Side-chain changes in a minibinder for aspartate carbamoyltransferase

The target, aspartate carbamoyltransferase: MLNAGDGANQHPTQTLLDLFTIQETQGRLENLNIAMVGDLKYGRTVHSLTQALAKFNGNRFFFIAPDALAMPQYILDMLDEKSIPWSLHASIEEVMGNVDILYMTRVQKERLDPSEYANVKAQFVLRASDLEGARDNMKVLHPLPRIDEITTDVDKTPHAWYFQQAGNGIFARQALLALVLNRELAL

The starting binder, 93 residues long: MNRTERIFAYMFNSDEEEVKELLKQFLEAYRKASAINVELRAARARARARGGGRPSRADREEDERIKARLRKALRHTGRIYRKLKRLVERRMQ

Backbone model:
Amino acid sequence: MLNAGDGANQHPTQTLLDLFTIQETQGRLENLNIAMVGDLKYGRTVHSLTQALAKFNGNRFFFIAPDALAMPQYILDMLDEKSIPWSLHASIEEVMGNVDILYMTRVQKERLDPSEYANVKAQFVLRASDLEGARDNMKVLHPLPRIDEITTDVDKTPHAWYFQQAGNGIFARQALLALVLNRELAL
Amino acid sequence: MNRTERIFAYMFNSDEEEVKELLKQFLEAYRKASAINVELRAARARARARGGGRPSRADREEDERIKARLRKALRHTGRIYRKLKRLVERRMQ
Repeated sequence: MLNAGDGANQHPTQTLLDLFTIQETQGRLENLNIAMVGDLKYGRTVHSLTQALAKFNGNRFFFIAPDALAMPQYILDMLDEKSIPWSLHASIEEVMGNVDILYMTRVQKERLDPSEYANVKAQFVLRASDLEGARDNMKVLHPLPRIDEITTDVDKTPHAWYFQQAGNGIFARQALLALVLNRELAL
Repeated sequence: MNRTERIFAYMFNSDEEEVKELLKQFLEAYRKASAINVELRAARARARARGGGRPSRADREEDERIKARLRKALRHTGRIYRKLKRLVERRMQ
């Protein structure tokens, strides 16, 4: 088994999956408005995905995170060096009408004091009502599993793509394993 | 970081046009293969709904046609992946 859920190869696989899913839903990796939401400080997947998307022309980033979990400076410095626009926002609502991809992450309880966690959790929850004004093409991604940062009423909307993203991950992991081992995929 | 992780990190962070072009070709080849896999799963679901788990000759023939297309798409994807991997490995030397 190439990656039985350990961290050794998980983030490169997740980044590749996310690029596939973005290209699938948007038809391109260029000229996208991408919002990253949640734990941006410790989220290695968010760091890898931001760096990967930064090399494609015309992308811009919106970062929505608690102050304690803000995107690390080295990522922001890299974006600045490449003259890639980015901005910080207090809420998903501030950016909803302007994004093609809303990438949601879990905020881990252990990384905040209990009282901070309760406030942060309430502030960074995505509900179906928050999708008012979203672009028709906008897709919500999440590397799963989710807890309560995306409410279940979002699941029925055309914007919810995290289940398709997960299904893409099953095939992508099997195909990548076959490629790495130079074997044909059993069909 | 192990060797595989270094290769992926280089791949995702490279500004080199040849690496970026091959990565885009790889992603597009994979996308096409994934679409054929979705087609295969849908065809199998229709066959199950009709036959109660025993595929007809027509169902088996359709399954083989779609699988042949998928195998071809995956071989193409693999060729691009290996080109990309070799290029990245040379750059990392």

The site is mostly helical, with a hydrophobic surface formed by target Pro12, Leu16, Leu19, Phe20, Phe171, Ala172, Leu176 and Leu179. The binder covers it with Phe8 and Phe12 from its first helix and Phe26, Leu27 and Tyr30 from its second, while its third helix reaches target Leu185 and Leu187. Binder Asp15 and Lys24 form salt bridges with target Lys82 and Glu30, respectively.

All structures and binding outcomes here are computed, not measured. Each trial makes one change to the baseline, the best design so far.

1. Relative to the baseline, is the L27W variant a tighter or a looser binder? It is predicted to be far looser. Binder Leu27, in the second helix, rests against target Leu19 and Phe20, and with tryptophan there the binder can no longer be placed reliably. The large indole may not fit the space that leucine fills. The starting design remains the baseline.

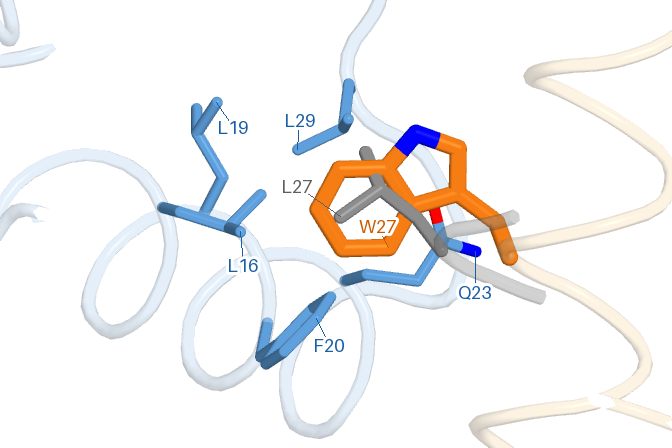
L27W beside target Leu16, Leu19, Phe20, Gln23 and Leu29, with the old side chain gray, the new one orange and target residues blue. The close-ups each come from a single predicted structure, whose polar contacts are dashed; the discussion ignores those that don't recur across predictions.

2. Does the S34V variant outperform the baseline at binding? No, they are predicted to perform alike. Binder Ser34, in the second helix, touches target Phe171, and valine also reaches target Phe20 and Ala172. Other contacts shift, with binder Leu70 meeting target Phe171 as binder Tyr30 leaves it. The added hydrophobic contact brings no net benefit, so serine stays.

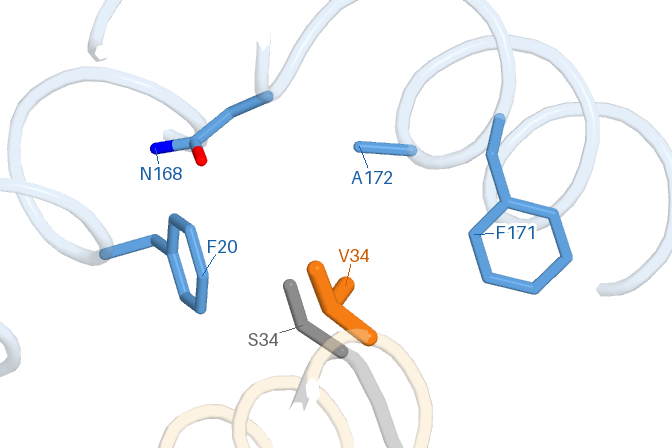
S34V with target Phe20, Asn168, Phe171 and Ala172.

3. How does N13S alter the way the binder recognises the target? Predicted recognition is unchanged. At this first-helix position, asparagine and serine both only graze target Gln51 and Lys55. The backbone of binder Ser14 gains a hydrogen bond to target Lys55, while binder Lys20 loses its bond to that residue's backbone, perhaps an even trade. Asparagine is kept.

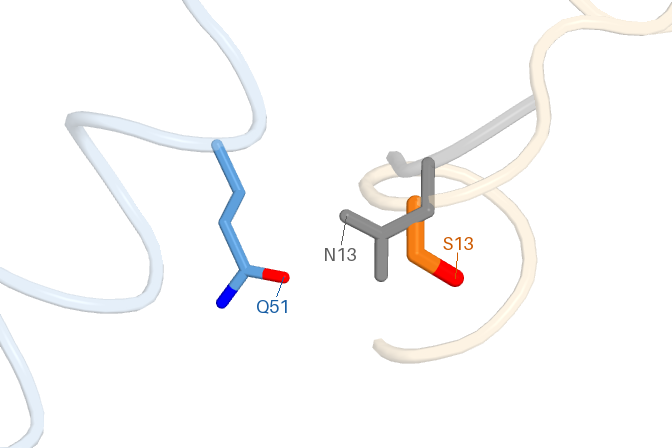
N13S with target Gln51.

4. Would E5K make the binder better? Probably not; predicted binding looks unchanged. Binder Glu5, in the first helix, lies against target Pro12, and so does lysine. Reversing the charge matters little, which suggests that the contact uses the hydrocarbon stretch both side chains share. The change is not adopted.

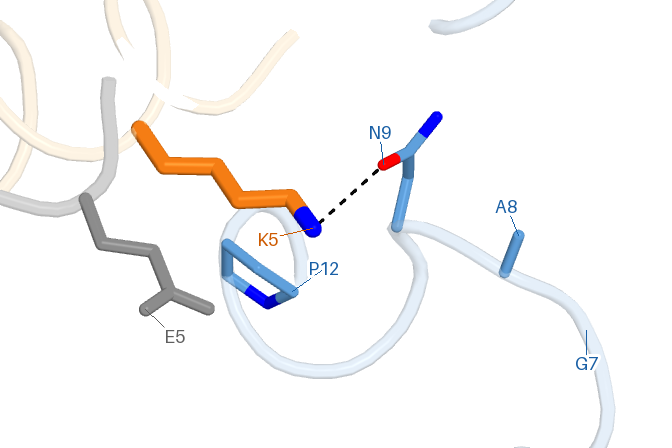
E5K with target Gly7, Ala8, Asn9 and Pro12.

5. What does M11Q do to complex formation? Complex formation is predicted to be disfavoured. Binder Met11, in the first helix, has no lasting contact with the target, yet the glutamine variant yields no dependable bound structure. Direct contacts do not explain this, though methionine may help support the binder's own fold. It stays in place.

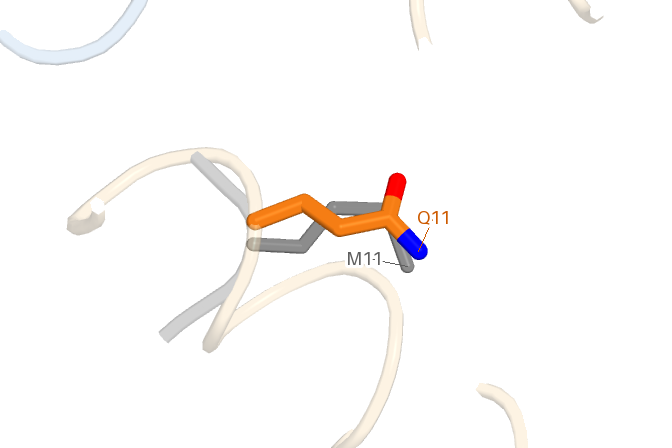
M11Q, with no target residue near enough to be drawn.

6. Is the L27N variant a tighter or a looser binder than the baseline? Much looser, according to the prediction. Binder Leu27 offers a nonpolar surface to target Leu19 and Phe20, whereas asparagine leaves the binding arrangement uncertain. A short polar amide probably suits these partners poorly. Together with the tryptophan result, this suggests that both shape and hydrophobicity matter, and leucine is retained.

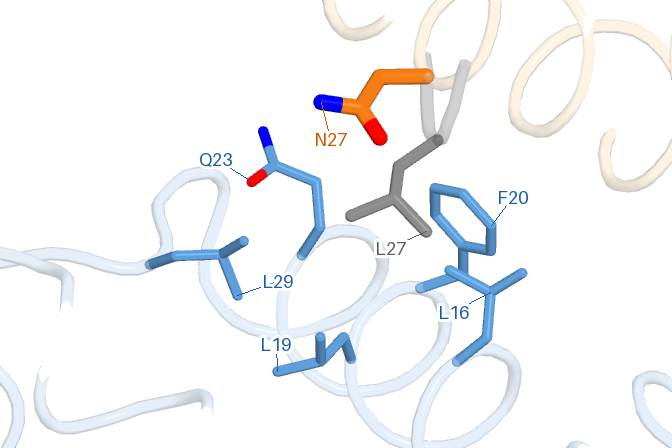
L27N with target Leu16, Leu19, Phe20, Gln23 and Leu29.

7. Does the S14E variant bind better than the baseline? No, their computed binding is about equal. Binder Ser14, in the loop after the first helix, just brushes target Lys55. Glutamate makes a hydrogen bond to that lysine through its backbone, but its new negative charge finds no steady salt bridge. The baseline stands.

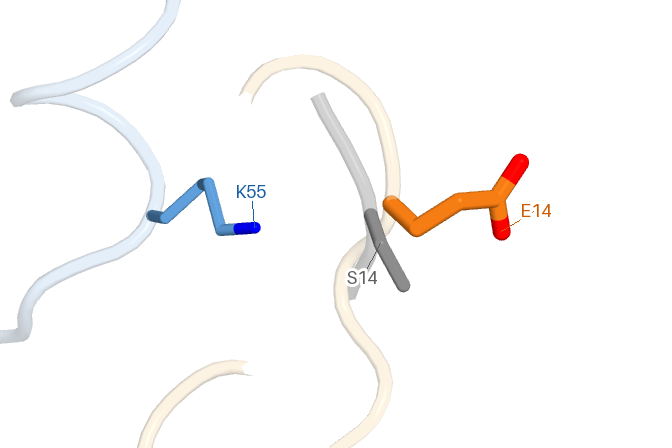
S14E with target Lys55.

8. How does M11Y affect recognition of the target? Recognition is predicted to worsen. Neither methionine nor tyrosine at this first-helix position holds a contact with the target, although binder Lys20 stops leaning on target Lys55. Since both a polar and an aromatic replacement do harm, an indirect role for methionine's flexible, nonpolar chain seems plausible. The change is dropped.

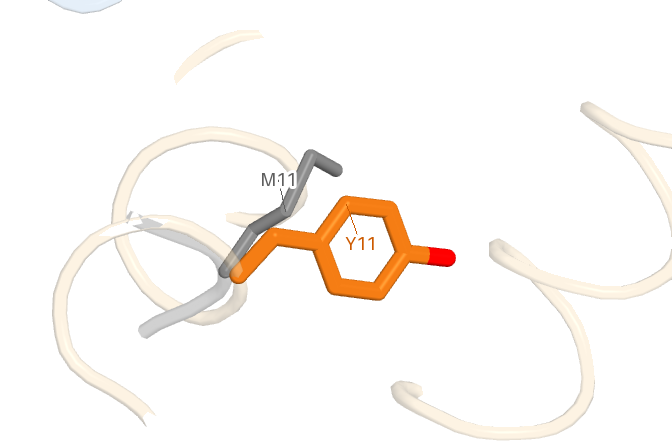
M11Y, with no target residue close enough to show.

9. Would R41Q improve the binder? Probably not; modelled binding is much the same. Binder Arg41 sits in the second helix without consistently engaging the target, and glutamine is no different. The positive charge here appears to contribute little to the interface. The baseline keeps arginine.

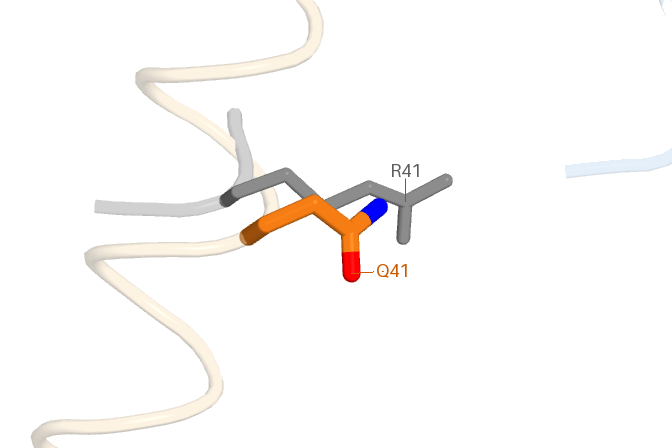
R41Q, with no target residue within drawing range.

10. What effect does L27K have on complex formation? It is predicted to be strongly disfavoured. With lysine replacing the binder leucine that meets target Leu19 and Phe20, no trustworthy placement emerges. Burying a charge against these residues would probably be costly. Leucine stays, having fared far better than bulky, polar and charged substitutes alike.

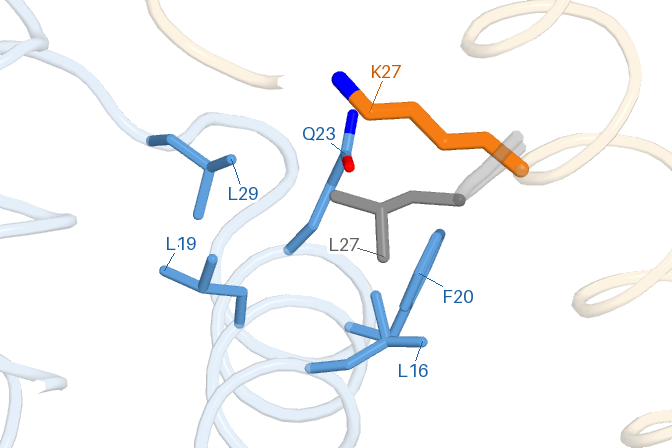
L27K with target Leu16, Leu19, Phe20, Gln23 and Leu29.

11. Compared with the baseline, does the E5M variant bind more tightly or more loosely? Neither; its predicted affinity is about the same. Methionine touches target Pro12 just as binder Glu5 does. Acidic, basic and nonpolar side chains all serve here, so this first-helix contact seems undemanding. Glutamate remains.

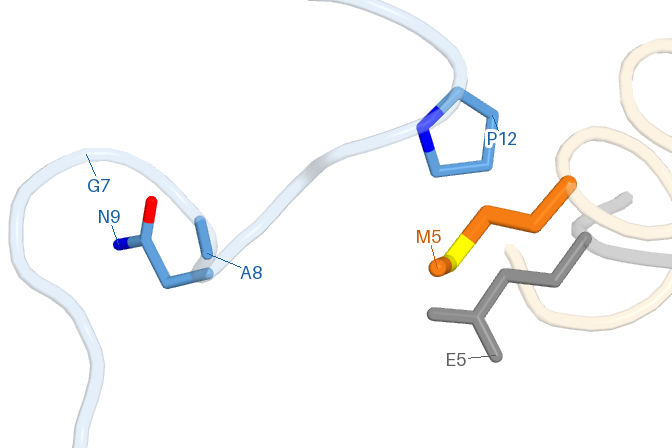
E5M with target Gly7, Ala8, Asn9 and Pro12.

12. Does the S34A variant outperform the baseline? No, they are expected to bind alike. Alanine preserves the contact of binder Ser34 with target Phe171, and binder Thr4 picks up target Leu2 elsewhere. With serine, valine and alanine performing similarly, the hydroxyl appears dispensable, but removing it gains nothing. The change is not carried forward.

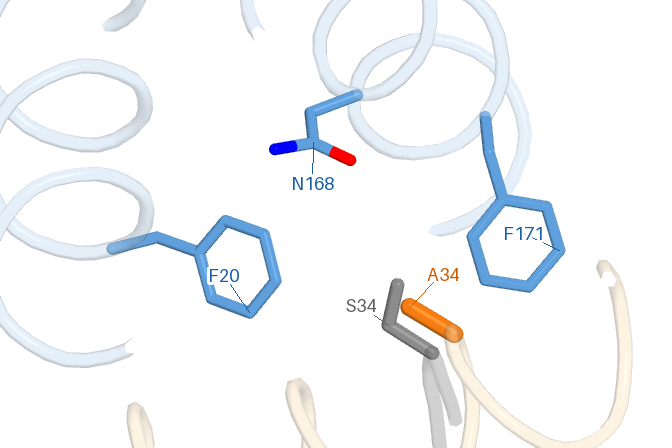
S34A with target Phe20, Asn168 and Phe171.

13. How does R71N alter recognition? Computed recognition is unchanged. Binder Arg71, in the third helix, skims target Glu184 and Leu187, while asparagine skims target Leu185 instead. Elsewhere, binder Met1 and Ala9 meet target Pro12, and binder Leu27 loses touch with target Leu19. Position 71 seems peripheral, and arginine is kept.

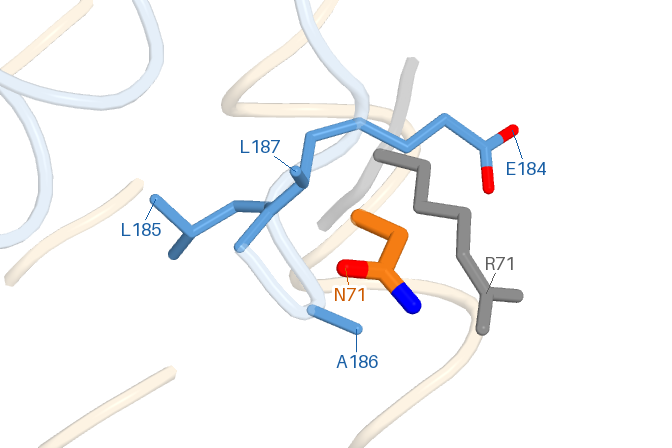
R71N with target Glu184, Leu185, Ala186 and Leu187.

14. Would R75A make a better binder? Probably not; the prediction hardly moves. Binder Arg75, also in the third helix, makes only glancing contact with target Glu184, and alanine has no steady partner. Although arginine and glutamate carry opposite charges, this loose pairing apparently adds little. The starting design is still the baseline.

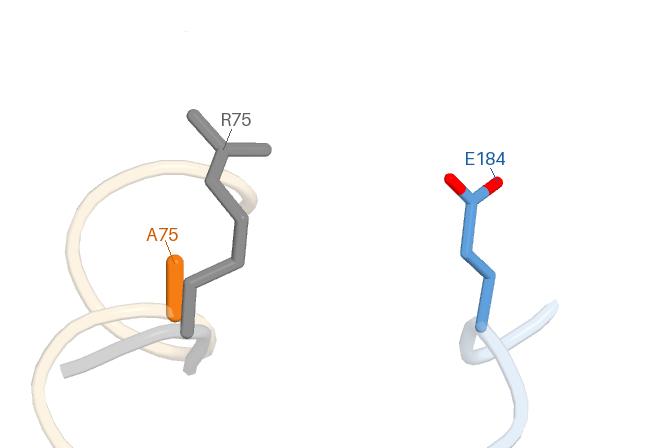
R75A with target Glu184.

15. What does F12V do to complex formation? Complex formation is predicted to be strongly favoured. Binder Phe12, in the first helix, contacts target Pro12, Thr15, Leu16, Leu19 and Ala52, of which valine keeps Thr15, Leu16 and Leu19. Meanwhile binder Phe8 gains target Thr13, binder Ala9 gains target Pro12, and binder Lys20 gains target Phe56. The smaller side chain may let the helix settle more snugly while still presenting a hydrophobic face to the target's leucines. The F12V variant becomes the baseline.

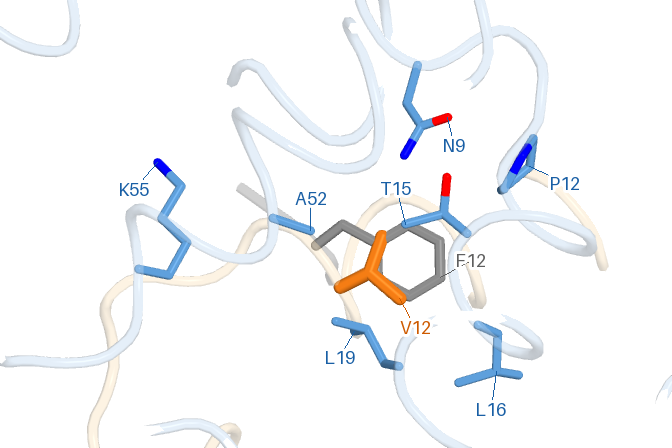
F12V with target Asn9, Pro12, Thr15, Leu16, Leu19, Ala52 and Lys55.

16. Relative to this baseline, is the L23W variant a tighter or a looser binder? It is predicted to be far looser. Binder Leu23, in the second helix, lightly touches target Leu16, Leu19 and Phe56. Tryptophan presses against both leucines, and binder Thr4 and Leu70 gain target Val180 and Phe171, respectively. However, binder Phe8 loses target Thr13 and Leu176, and binder Val12 loses target Leu19. The indole may act as a wedge, making its own contacts at the expense of the first helix. Leucine is retained.

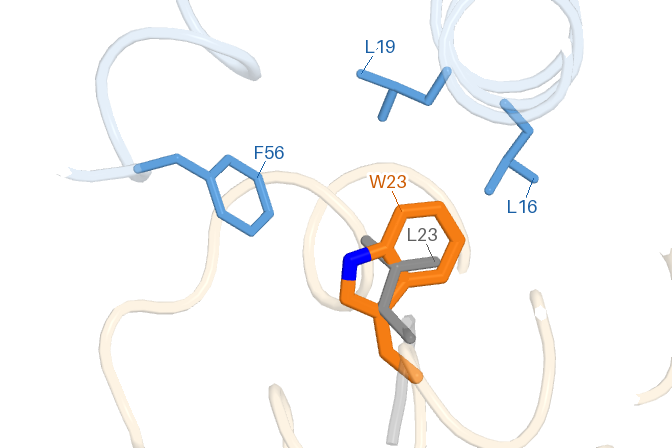
L23W with target Leu16, Leu19 and Phe56.

17. Does the A9N variant outperform the baseline at binding? No, the two are modelled as about equal. Binder Ala9, in the first helix, sits against target Pro12, and asparagine does likewise without adding a hydrogen bond to the target. Binder Phe26 loses its contact with target Leu179, at no evident net cost. Alanine stays.

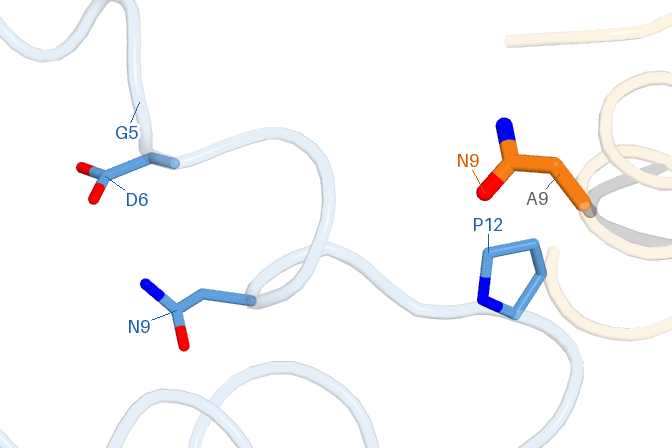
A9N with target Gly5, Asp6, Asn9 and Pro12.

18. How does Y30L alter the way the binder recognises the target? Predicted recognition improves greatly. Binder Tyr30, in the second helix, lies against target Phe20 and Ala172 and hydrogen-bonds to the backbone of the latter. Leucine gives up that bond but keeps both packing partners, while binder Thr4 gains target Val180 and binder Ala33 gains target Phe171. A more compact, wholly nonpolar side chain may fit this hydrophobic patch well enough to outweigh the lost bond. Y30L joins the baseline.

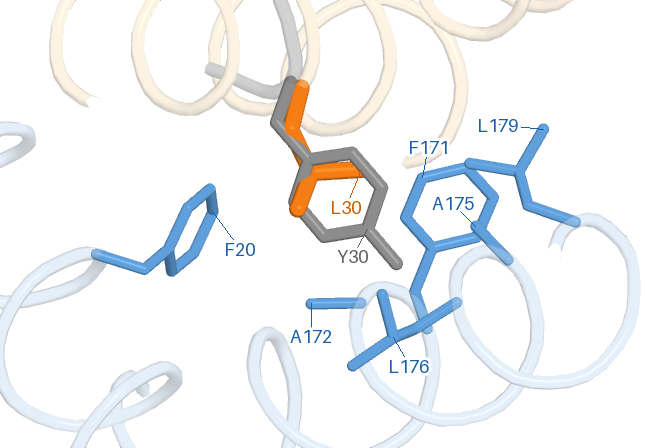
Y30L with target Phe20, Phe171, Ala172, Ala175, Leu176 and Leu179.

The best design overall is F12V/Y30L, which has a confidently modelled interface and is predicted to bind far better than the starting binder.

Its sequence: MNRTERIFAYMVNSDEEEVKELLKQFLEALRKASAINVELRAARARARARGGGRPSRADREEDERIKARLRKALRHTGRIYRKLKRLVERRMQ

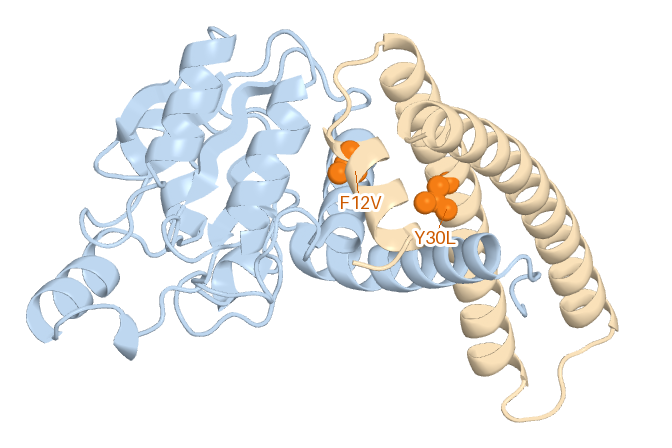
The whole final complex, with the target pale blue, the binder pale orange and the side chains changed by F12V/Y30L as orange spheres.

What does this target want from a binder? The predictions favour aliphatic side chains of modest size on its hydrophobic surface: binder Val12 against target Thr15, Leu16 and Leu19, binder Leu27 against target Leu19 and Phe20, and binder Leu30 against target Phe20 and Ala172. At each position, the aromatic alternative fares far worse.

Around this core, the final model places binder Phe8 on target Pro12 and Thr13, binder Phe26 on target Leu176 and Leu179, and the third helix on target Leu179, Leu185 and Leu187. Salt bridges join binder Asp15 to target Lys55 and Lys82, and binder Lys24 to target Glu30. No trial changes the binder residues making these contacts, so their individual worth is untested.

The predictions argue against tryptophan at binder positions 23 and 27, asparagine or lysine at 27, and glutamine or tyrosine in place of binder Met11, despite its lack of steady target contact. They are indifferent to the changes tried at binder positions 5, 9, 13, 14, 34, 41, 71 and 75. Overall, they favour a hydrophobic fit that lets neighbouring residues reach the target, even when the changed side chain gives up contacts or a hydrogen bond of its own.